The starting design is a nanobody that sits against a helical surface of a Xanthomonas tail assembly chaperone, mainly through CDR3, with help from CDR1 and its N-terminus. All structures and outcomes here are computed predictions, and no binding has been measured.

Target: MSIKRGQAPKKIAAPLKFAGVAEKFQLDVVFINRKPSEVDALIAEGKSVSEVILFLLDSWDTDYPLSVEGINELEDDHMGVCQGIIQGYYRARRVDLEKN

Starting binder: QVQLQESGGGLVQAGGSLRLSCAASGSITNFNGMGWYRQAPGKEREFVAGISKGGSTDYADSVKGRFTISRDNAKNTVYLQMNSLKPEDTAVYYCAVILPINFSNDLSNEDNYHYWGQGTQVTVSS

Predicted complex (target, then binder):
């Protein structure tokens, strides 16, 4: 069956696993499947990492508010989480040619 | 959307030199890092060199002293000067960039690179 218009997933559930010296945890997120041009435009406008993350997230499984303030608070408490969310988004979006 | 175009590859004898270039086009022009990876047939892609927005560099041990990475921020271009080439340097060389929203200092972590070029072939004959 060939791929057709409209078949792209609109949302992508992703478990994000983090590990440090003092802690290990998992953050379960649902990403919104954004056009690369839309994400690139926000970055080109100089939006903060938290503003870009808020644009990419539909939901997450933490009691931190899903807002710029909540994302910043999560990063303050768990340094590196924003970079992990960004990495997780691009991994979730990318398709790769399968090997035999 | 960001696009990366590598050039400067080719065939060269061992001991020779090549200079690779990679121009980034699109809406983003202030990348926090640019780097080079390479992949030989049947092998995993490996880090070669990276350079930060501020000019800090990192190199794989196998190329230190022979390769020099540089960037021209006005042209949104990264370069790799490859000297004293060896047959084991034969590979497809890929450029890659780190988005402005990624502040990591780890230039050798492949997960920090968000856009990748199509690659340019470098072949070093013995």
């Amino acid at each position: 069956m060939s791929i057709k218009r409209g078949q792209a997933p609109k949302k992508i559930a992703a478990p994000l696993k983090f590990a440090g010296v003092a802690e290990k945890f998992q953050l379960d997120v649902v990403f919104i499947n954004r056009k690369p041009s839309e994400v690139d435009a926000l970055i080109a406008e100089g939006k903060s990492v938290s503003e870009v993350i808020l644009f990419l997230l539909d939901s997450w499984d933490t009691d931190y508010p899903l807002s710029v303030e909540g994302i910043n608070e999560l990063e303050d408490d768990h340094m590196g989480v924003c970079q992990g969310i960004i990495q997780g988004y691009y991994r979730a979006r990318r398709v790769d040619l399968e090997k035999n | 959307q960001v696009q990366l175009q590598e050039s400067g590859g080719g065939l060269v004898q061992a001991g020779g030199s090549l200079r690779l270039s990679c121009a980034a086009s699109g809406s983003i022009t202030n990348f926090n890092g640019m780097g080079w990876y390479r992949q030989a047939p049947g092998k995993e892609r490996e880090f070669v060199a990276g350079i930060s927005k501020g000019g800090s560099t990192d190199y794989a041990d196998s190329v230190k002293g022979r390769f020099t990475i540089s960037r021209d921020n006005a042209k949104n271009t990264v370069y790799l000067q490859m000297n004293s080439l060896k047959p084991e340097d034969t590979a497809v060389y890929y450029c890659a960039v780190i988005l402005p929203i990624n502040f990591s200092n780890d230039l050798s972590n492949e997960d920090n690179y968000h856009y990748w070029g199509q690659g340019t072939q470098v072949t070093v004959s013995s």

Numbering is sequential along each chain and follows no antibody scheme. In CDR3, I101 lies among target I43, V49, V52 and I86, with its backbone hydrogen-bonded to Q83. Binder L99 and P100 also cover target I43, while binder L99 and H114 meet target Y90. Binder N102 rests on target Q83, and binder N112 hydrogen-bonds to target Q87. Target D40 takes hydrogen bonds from binder Y115 and the backbone of Q1 and V2, and I28 of CDR1 lies across target D40 and I43.

Each variant is made from, and compared with, the best design so far, called the parent. Edits are always in the binder.

## Variant 1

N102Q with H114M is predicted to stabilize the complex. The longer glutamine keeps the contact with target Q83 and reaches I86, while methionine stays on target Y90 and adds Q87. Broader packing by CDR3 probably explains the gain, though neither edit is tested alone. Both are carried forward.

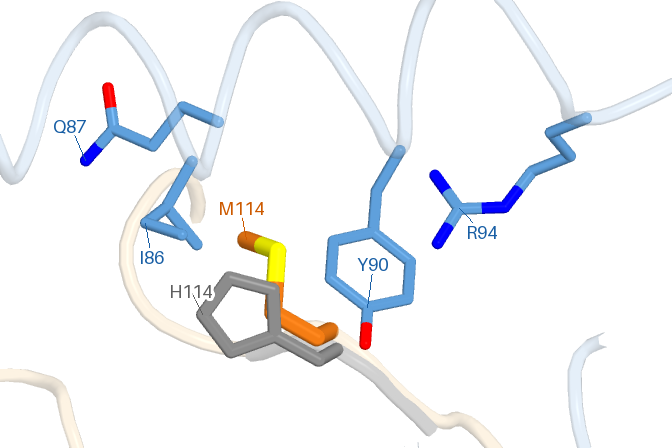
H114M, with the old side chain in gray, the new one in orange, and target I86, Q87, Y90 and R94 in blue. The close-ups each come from a single predicted structure, whose polar contacts are dashed; the text counts only contacts that most of the models share.

## Variant 2

F103L with M114Y is strongly disfavored by the calculation. In the parent, F103 lies against target Q83 and hydrogen-bonds to it through the backbone, while M114 covers target Q87 and Y90. The variant has no reliable placement, so it is only conjecture that a rigid ring fits less well than flexible methionine. The parent is kept.

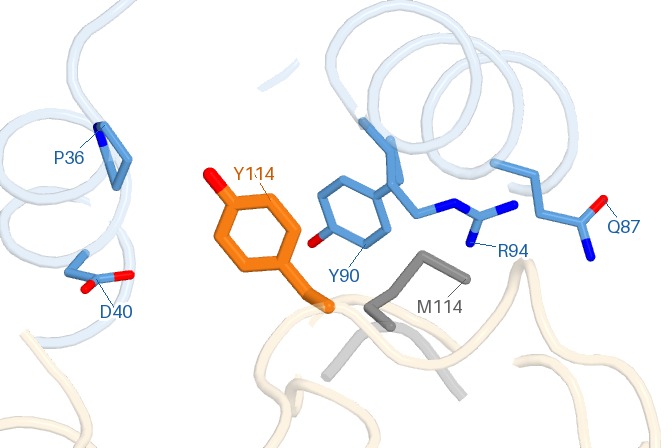
M114Y, shown with target D40, Q87, Y90 and R94.

## Variant 3

I101Y and Q102L together are predicted to impair binding. Tyrosine keeps target I43, V49 and V52, adds S48 and hydrogen-bonds to the K47 backbone, but gives up I86 and the backbone bond to Q83. Leucine adds a contact with target Q87. Despite these additions, a large ring with a polar tip may suit the aliphatic patch poorly. Neither edit is retained.

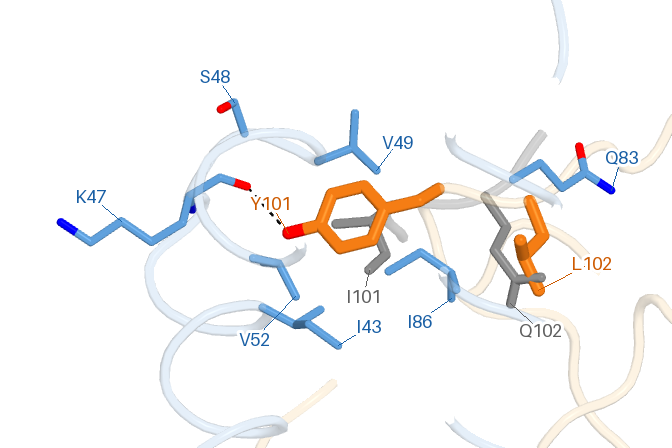
I101Y and Q102L among target I43, K47, V49, V52, Q83 and I86.

## Variant 4

I101M with Y115H is favored by the calculation. Methionine meets the same hydrophobic target residues as isoleucine, and histidine trades a hydrogen bond with target D40 for contact with Y90. Binder M114 now reaches target I86, although binder positions 101 and 103 lose their backbone bonds to target Q83. Better nonpolar packing may outweigh the lost bonds. This variant becomes the parent.

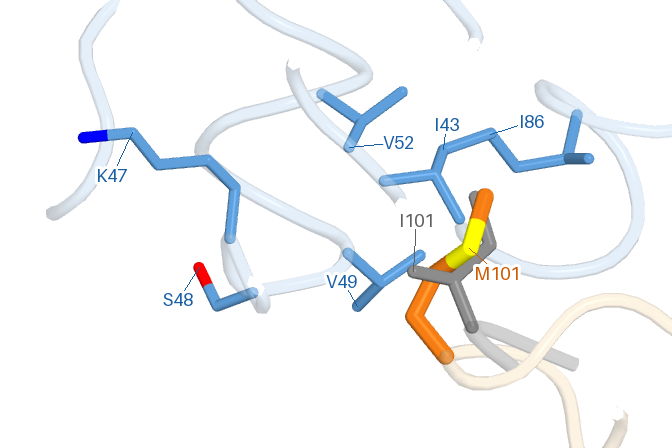
I101M beside target I43, V49, V52 and I86.

## Variant 5

Combining L99V and N112W is predicted to be very harmful. The shorter valine keeps target Y90 but loses I43. Tryptophan lies against target Q83, I86 and Q87 without the hydrogen bonds that asparagine makes to both glutamines. The whole binder shifts: its Q1 and Q102 lose contacts, and its framework R45 forms a salt bridge with target D96 while approaching the like-charged R94. The pair seems to unseat CDR3, and the parent stands.

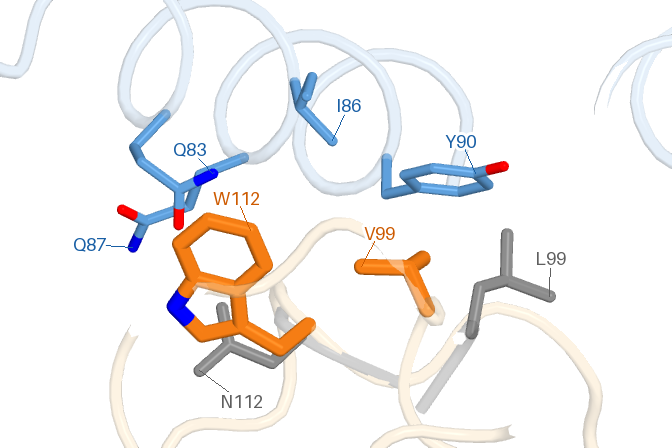
N112W and L99V with target Q83, I86, Q87 and Y90, the old binder overlaid on the new pose.

## Variant 6

In CDR1, S27E with I28T is predicted to destabilize the complex greatly. The parent's S27 only grazes target D40 and A44, while its I28 rests on target D40 and I43. The new contacts are too uncertain to read, but glutamate could repel target D40, and threonine offers less nonpolar surface than isoleucine. Both edits are dropped.

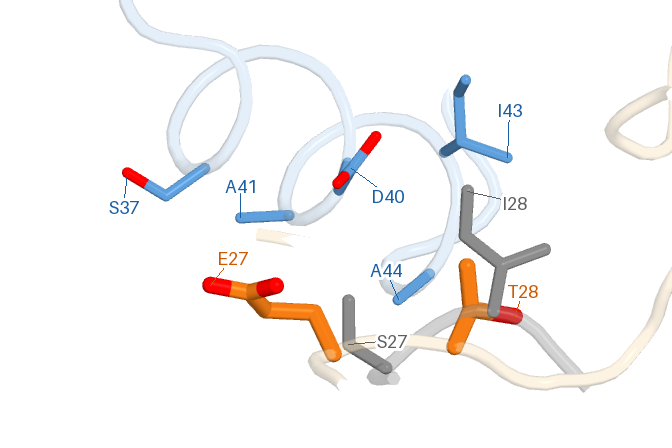
S27E and I28T near target D40, A41, I43 and A44.

## Variant 7

M101Y plus M114D is predicted to impair binding severely, and no dependable arrangement emerges. The parent's methionines cover the target's aliphatic patch and the neighboring Q87 and Y90. Aspartate would bring charge to a largely nonpolar contact, where shedding water is costly, and tyrosine may fit poorly, as suspected in variant 3. The methionines stay.

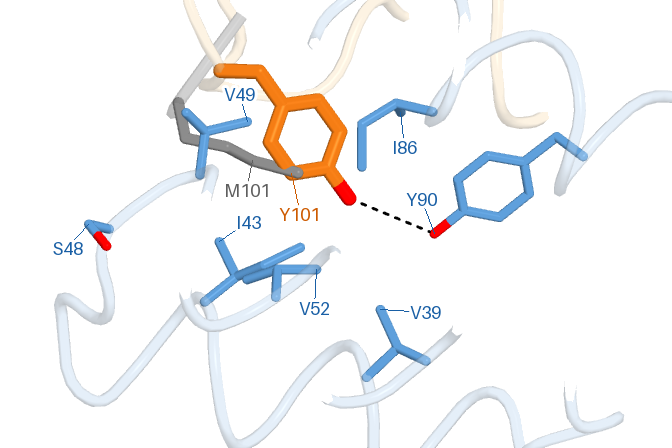
M101Y with target I43, V49, V52, I86 and Y90.

## Variant 8

The pair S27D and L99F is heavily disfavored by the calculation, which leaves the binder's position unresolved. In the parent, L99 spans target I43 and Y90, a space that phenylalanine might crowd. Aspartate, like the earlier glutamate, would put an acid near target D40. Either could be responsible, and the parent is unchanged.

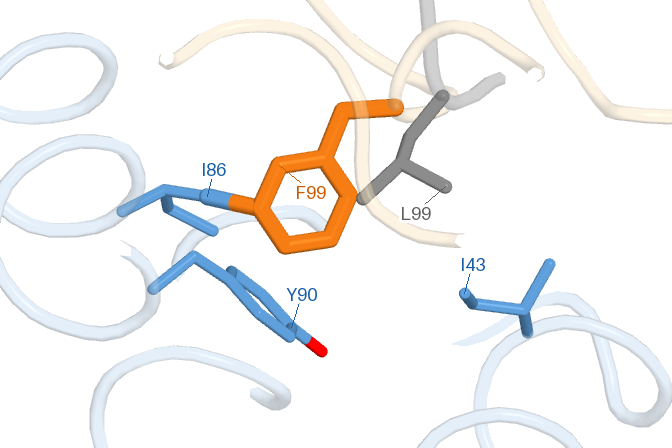
L99F beside target I43, I86 and Y90.

## Variant 9

S27L with F103Y is predicted to improve binding. Leucine settles against target D40 and A41, where serine makes little contact. The parent's F103 only brushes target E75 and Q83, whereas tyrosine, with its added hydroxyl, hydrogen-bonds to E75 and restores both packing and the backbone bond at Q83. These gains apparently outweigh binder Q102 leaving target Q83 and binder M114 leaving target I86. Both edits enter the parent.

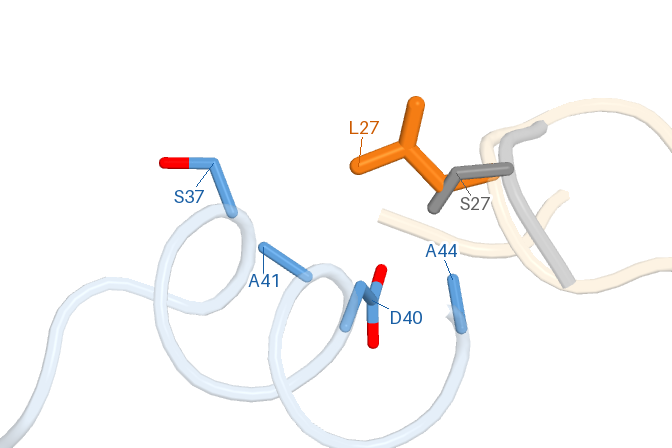
S27L near target S37, D40, A41 and A44.

## Variant 10

P100L and D111W are together predicted to be highly harmful. The parent's P100 touches target I43, and its D111 makes a salt bridge with target R91 and a backbone hydrogen bond to Q87. The variant yields no trustworthy structure, but tryptophan cannot supply the charge pair, and losing proline may loosen the loop. Neither edit is kept.

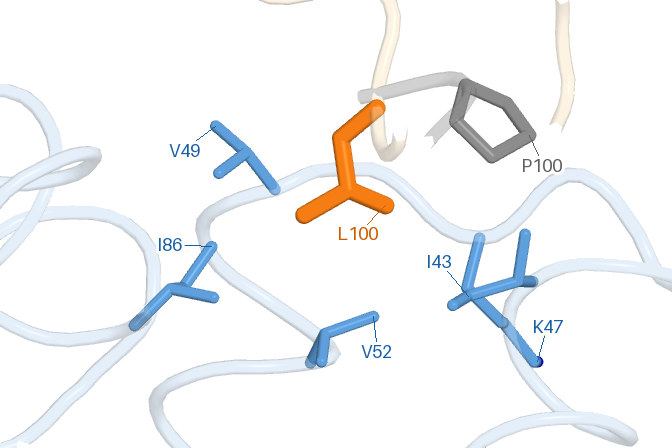
P100L with target I43, K47, V49, V52 and I86.

## Variant 11

L27S with Q102N, which restores two starting residues, is predicted to destabilize the complex sharply. Serine only skims target D40 and A44, losing leucine's packing on D40 and A41. Asparagine loses target I86 and hardly reaches Q83 and Q87. Side-chain reach seems to matter at one or both positions, so the longer residues of the retained parent make chemical sense.

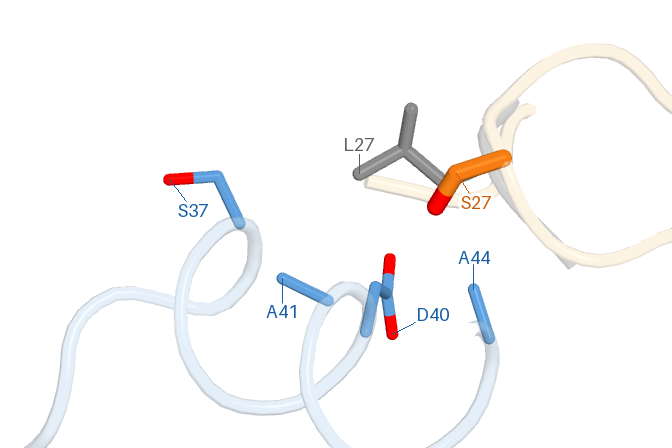
L27S beside target S37, D40, A41 and A44.

## Variant 12

I28Y with L99Y is strongly disfavored by the calculation. Binder Y28 keeps the old contacts and adds a hydrogen bond to target D40, while binder Y99 exchanges target Y90 for I86. Elsewhere, binder Q1, L27 and P100 lose target P36, A41 and I43, respectively. Framework E44 pairs with target K99, but framework R45 nears the positive target R94. The rings probably disturb how the binder sits, and the parent remains.

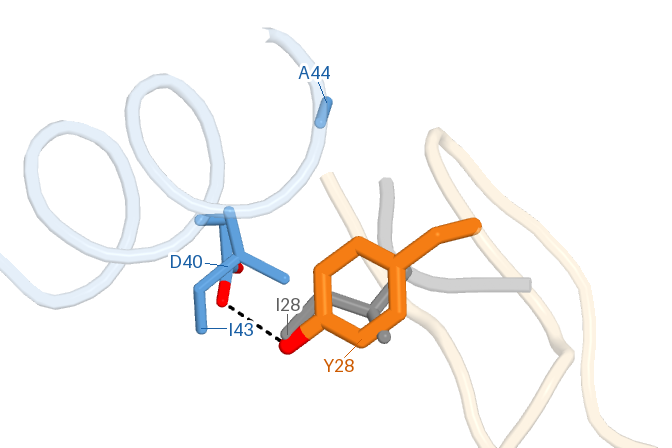
I28Y next to target D40, I43 and A44.

## Variant 13

Introducing P100R and M114N is predicted to impair binding greatly. The parent uses these positions to cover target I43, Q87 and Y90, and the variant cannot be placed with any certainty. Charged arginine and short, polar asparagine are plausibly poor substitutes for that nonpolar cover. Both are discarded.

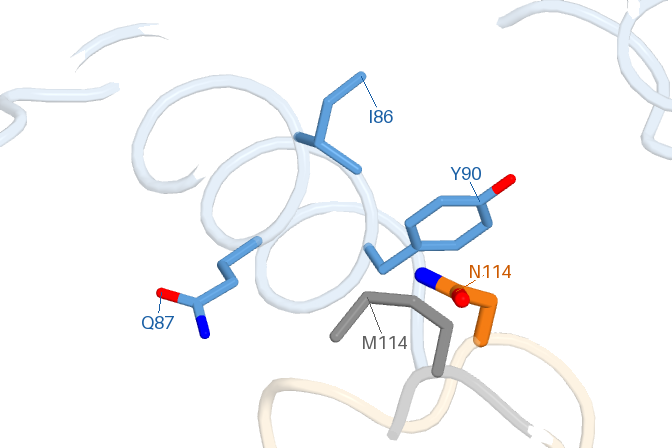
M114N with target I86, Q87 and Y90.

## Variant 14

D111S with M114H is predicted to be very harmful, leaving no well-defined complex. Serine cannot make the salt bridge to target R91, and histidine replaces the methionine lying on target Q87 and Y90. Histidine is compatible with the starting pose, which casts suspicion on the lost charge without proving its role. The parent is retained.

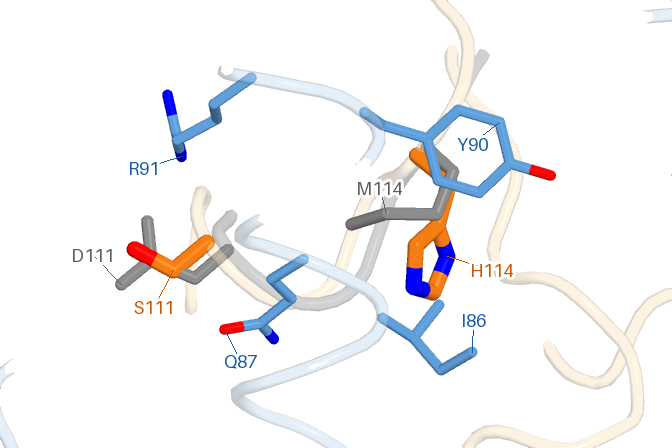
M114H and D111S near target I86, Q87, Y90 and R91.

## Variant 15

Together, Q102F and H115V are predicted to destabilize the complex severely. Phenylalanine extends from target I86 to V49, C82 and Q83, but valine nearly loses target Y90. Binder Q1 gains a backbone bond to target D40, while binder Y103 loses its hydrogen bonds to target E75 and Q83 and its packing on Q83. The new ring may gain contacts at its neighbor's expense. Neither edit goes forward.

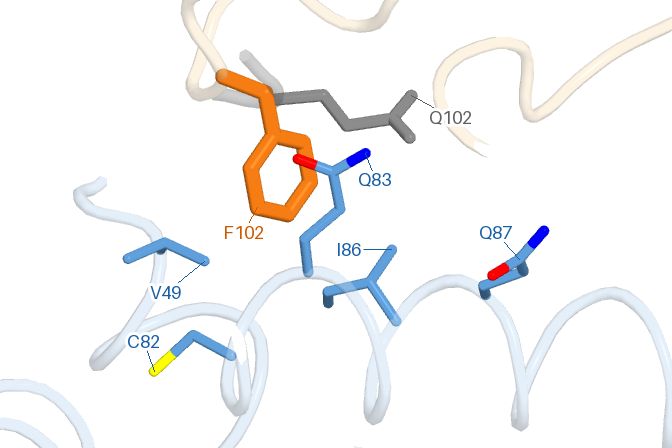
Q102F among target V49, C82, Q83, I86 and Q87.

## Variant 16

L27P with I28M is disfavored by the calculation by a wide margin. Proline touches target D40 and A44 in place of D40 and A41, and methionine keeps isoleucine's partners. Further away, binder L99, P100 and M101 lose target Y90, I43 and V49, respectively, as binder Q1 meets target S37 and framework E44 pairs with target K99. A reshaped CDR1 may pull CDR3 out of position. The parent stays.

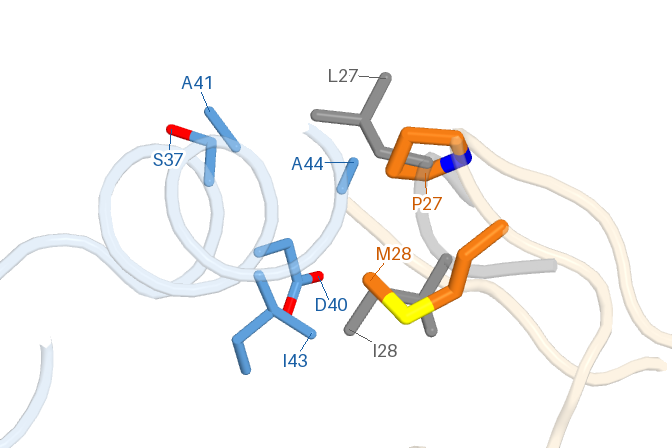
I28M and L27P with target D40, A41, I43 and A44.

## What this target wants

The best design is variant 9, which carries S27L, I101M, N102Q, F103Y, H114M and Y115H. The calculation strongly favors it over the start and predicts its interface with confidence.

Final binder: QVQLQESGGGLVQAGGSLRLSCAASGLITNFNGMGWYRQAPGKEREFVAGISKGGSTDYADSVKGRFTISRDNAKNTVYLQMNSLKPEDTAVYYCAVILPMQYSNDLSNEDNYMHWGQGTQVTVSS

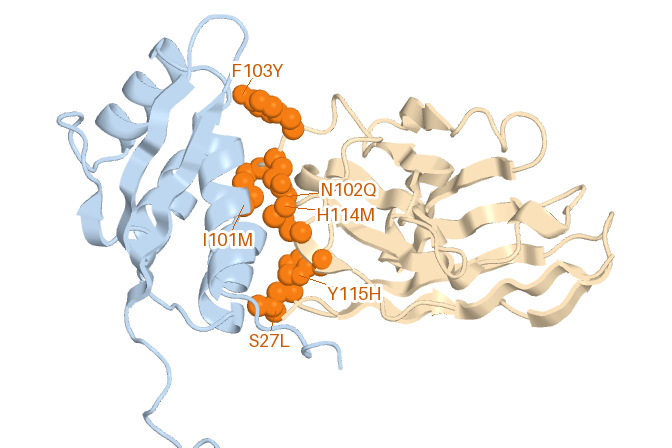
The whole final complex, with the target in pale blue, the binder in pale orange and side chains that differ from the start as orange spheres.

Because all edits come in pairs, preferences at single positions are inferences. The predictions favor a core of medium-sized nonpolar side chains: binder M101 on target I43, V49, V52 and I86, binder L99 and P100 over target I43, and binder M114, joined by H115, on target Y90. In CDR1, they favor aliphatic L27 and I28 along the helix bearing target D40.

Around this core, they favor matched polar groups: binder Y103 for target E75 and Q83, acidic D111 for target R91, and N112 for target Q87, with Q102 long enough to reach target I86.

They disfavor variants with aromatic rings at binder positions 28, 99, 101, 102 or 112, acids or proline at 27, or replacements for P100, D111 or M114. Extra local contacts are not enough in these predictions when the surrounding packing and hydrogen bonds give way.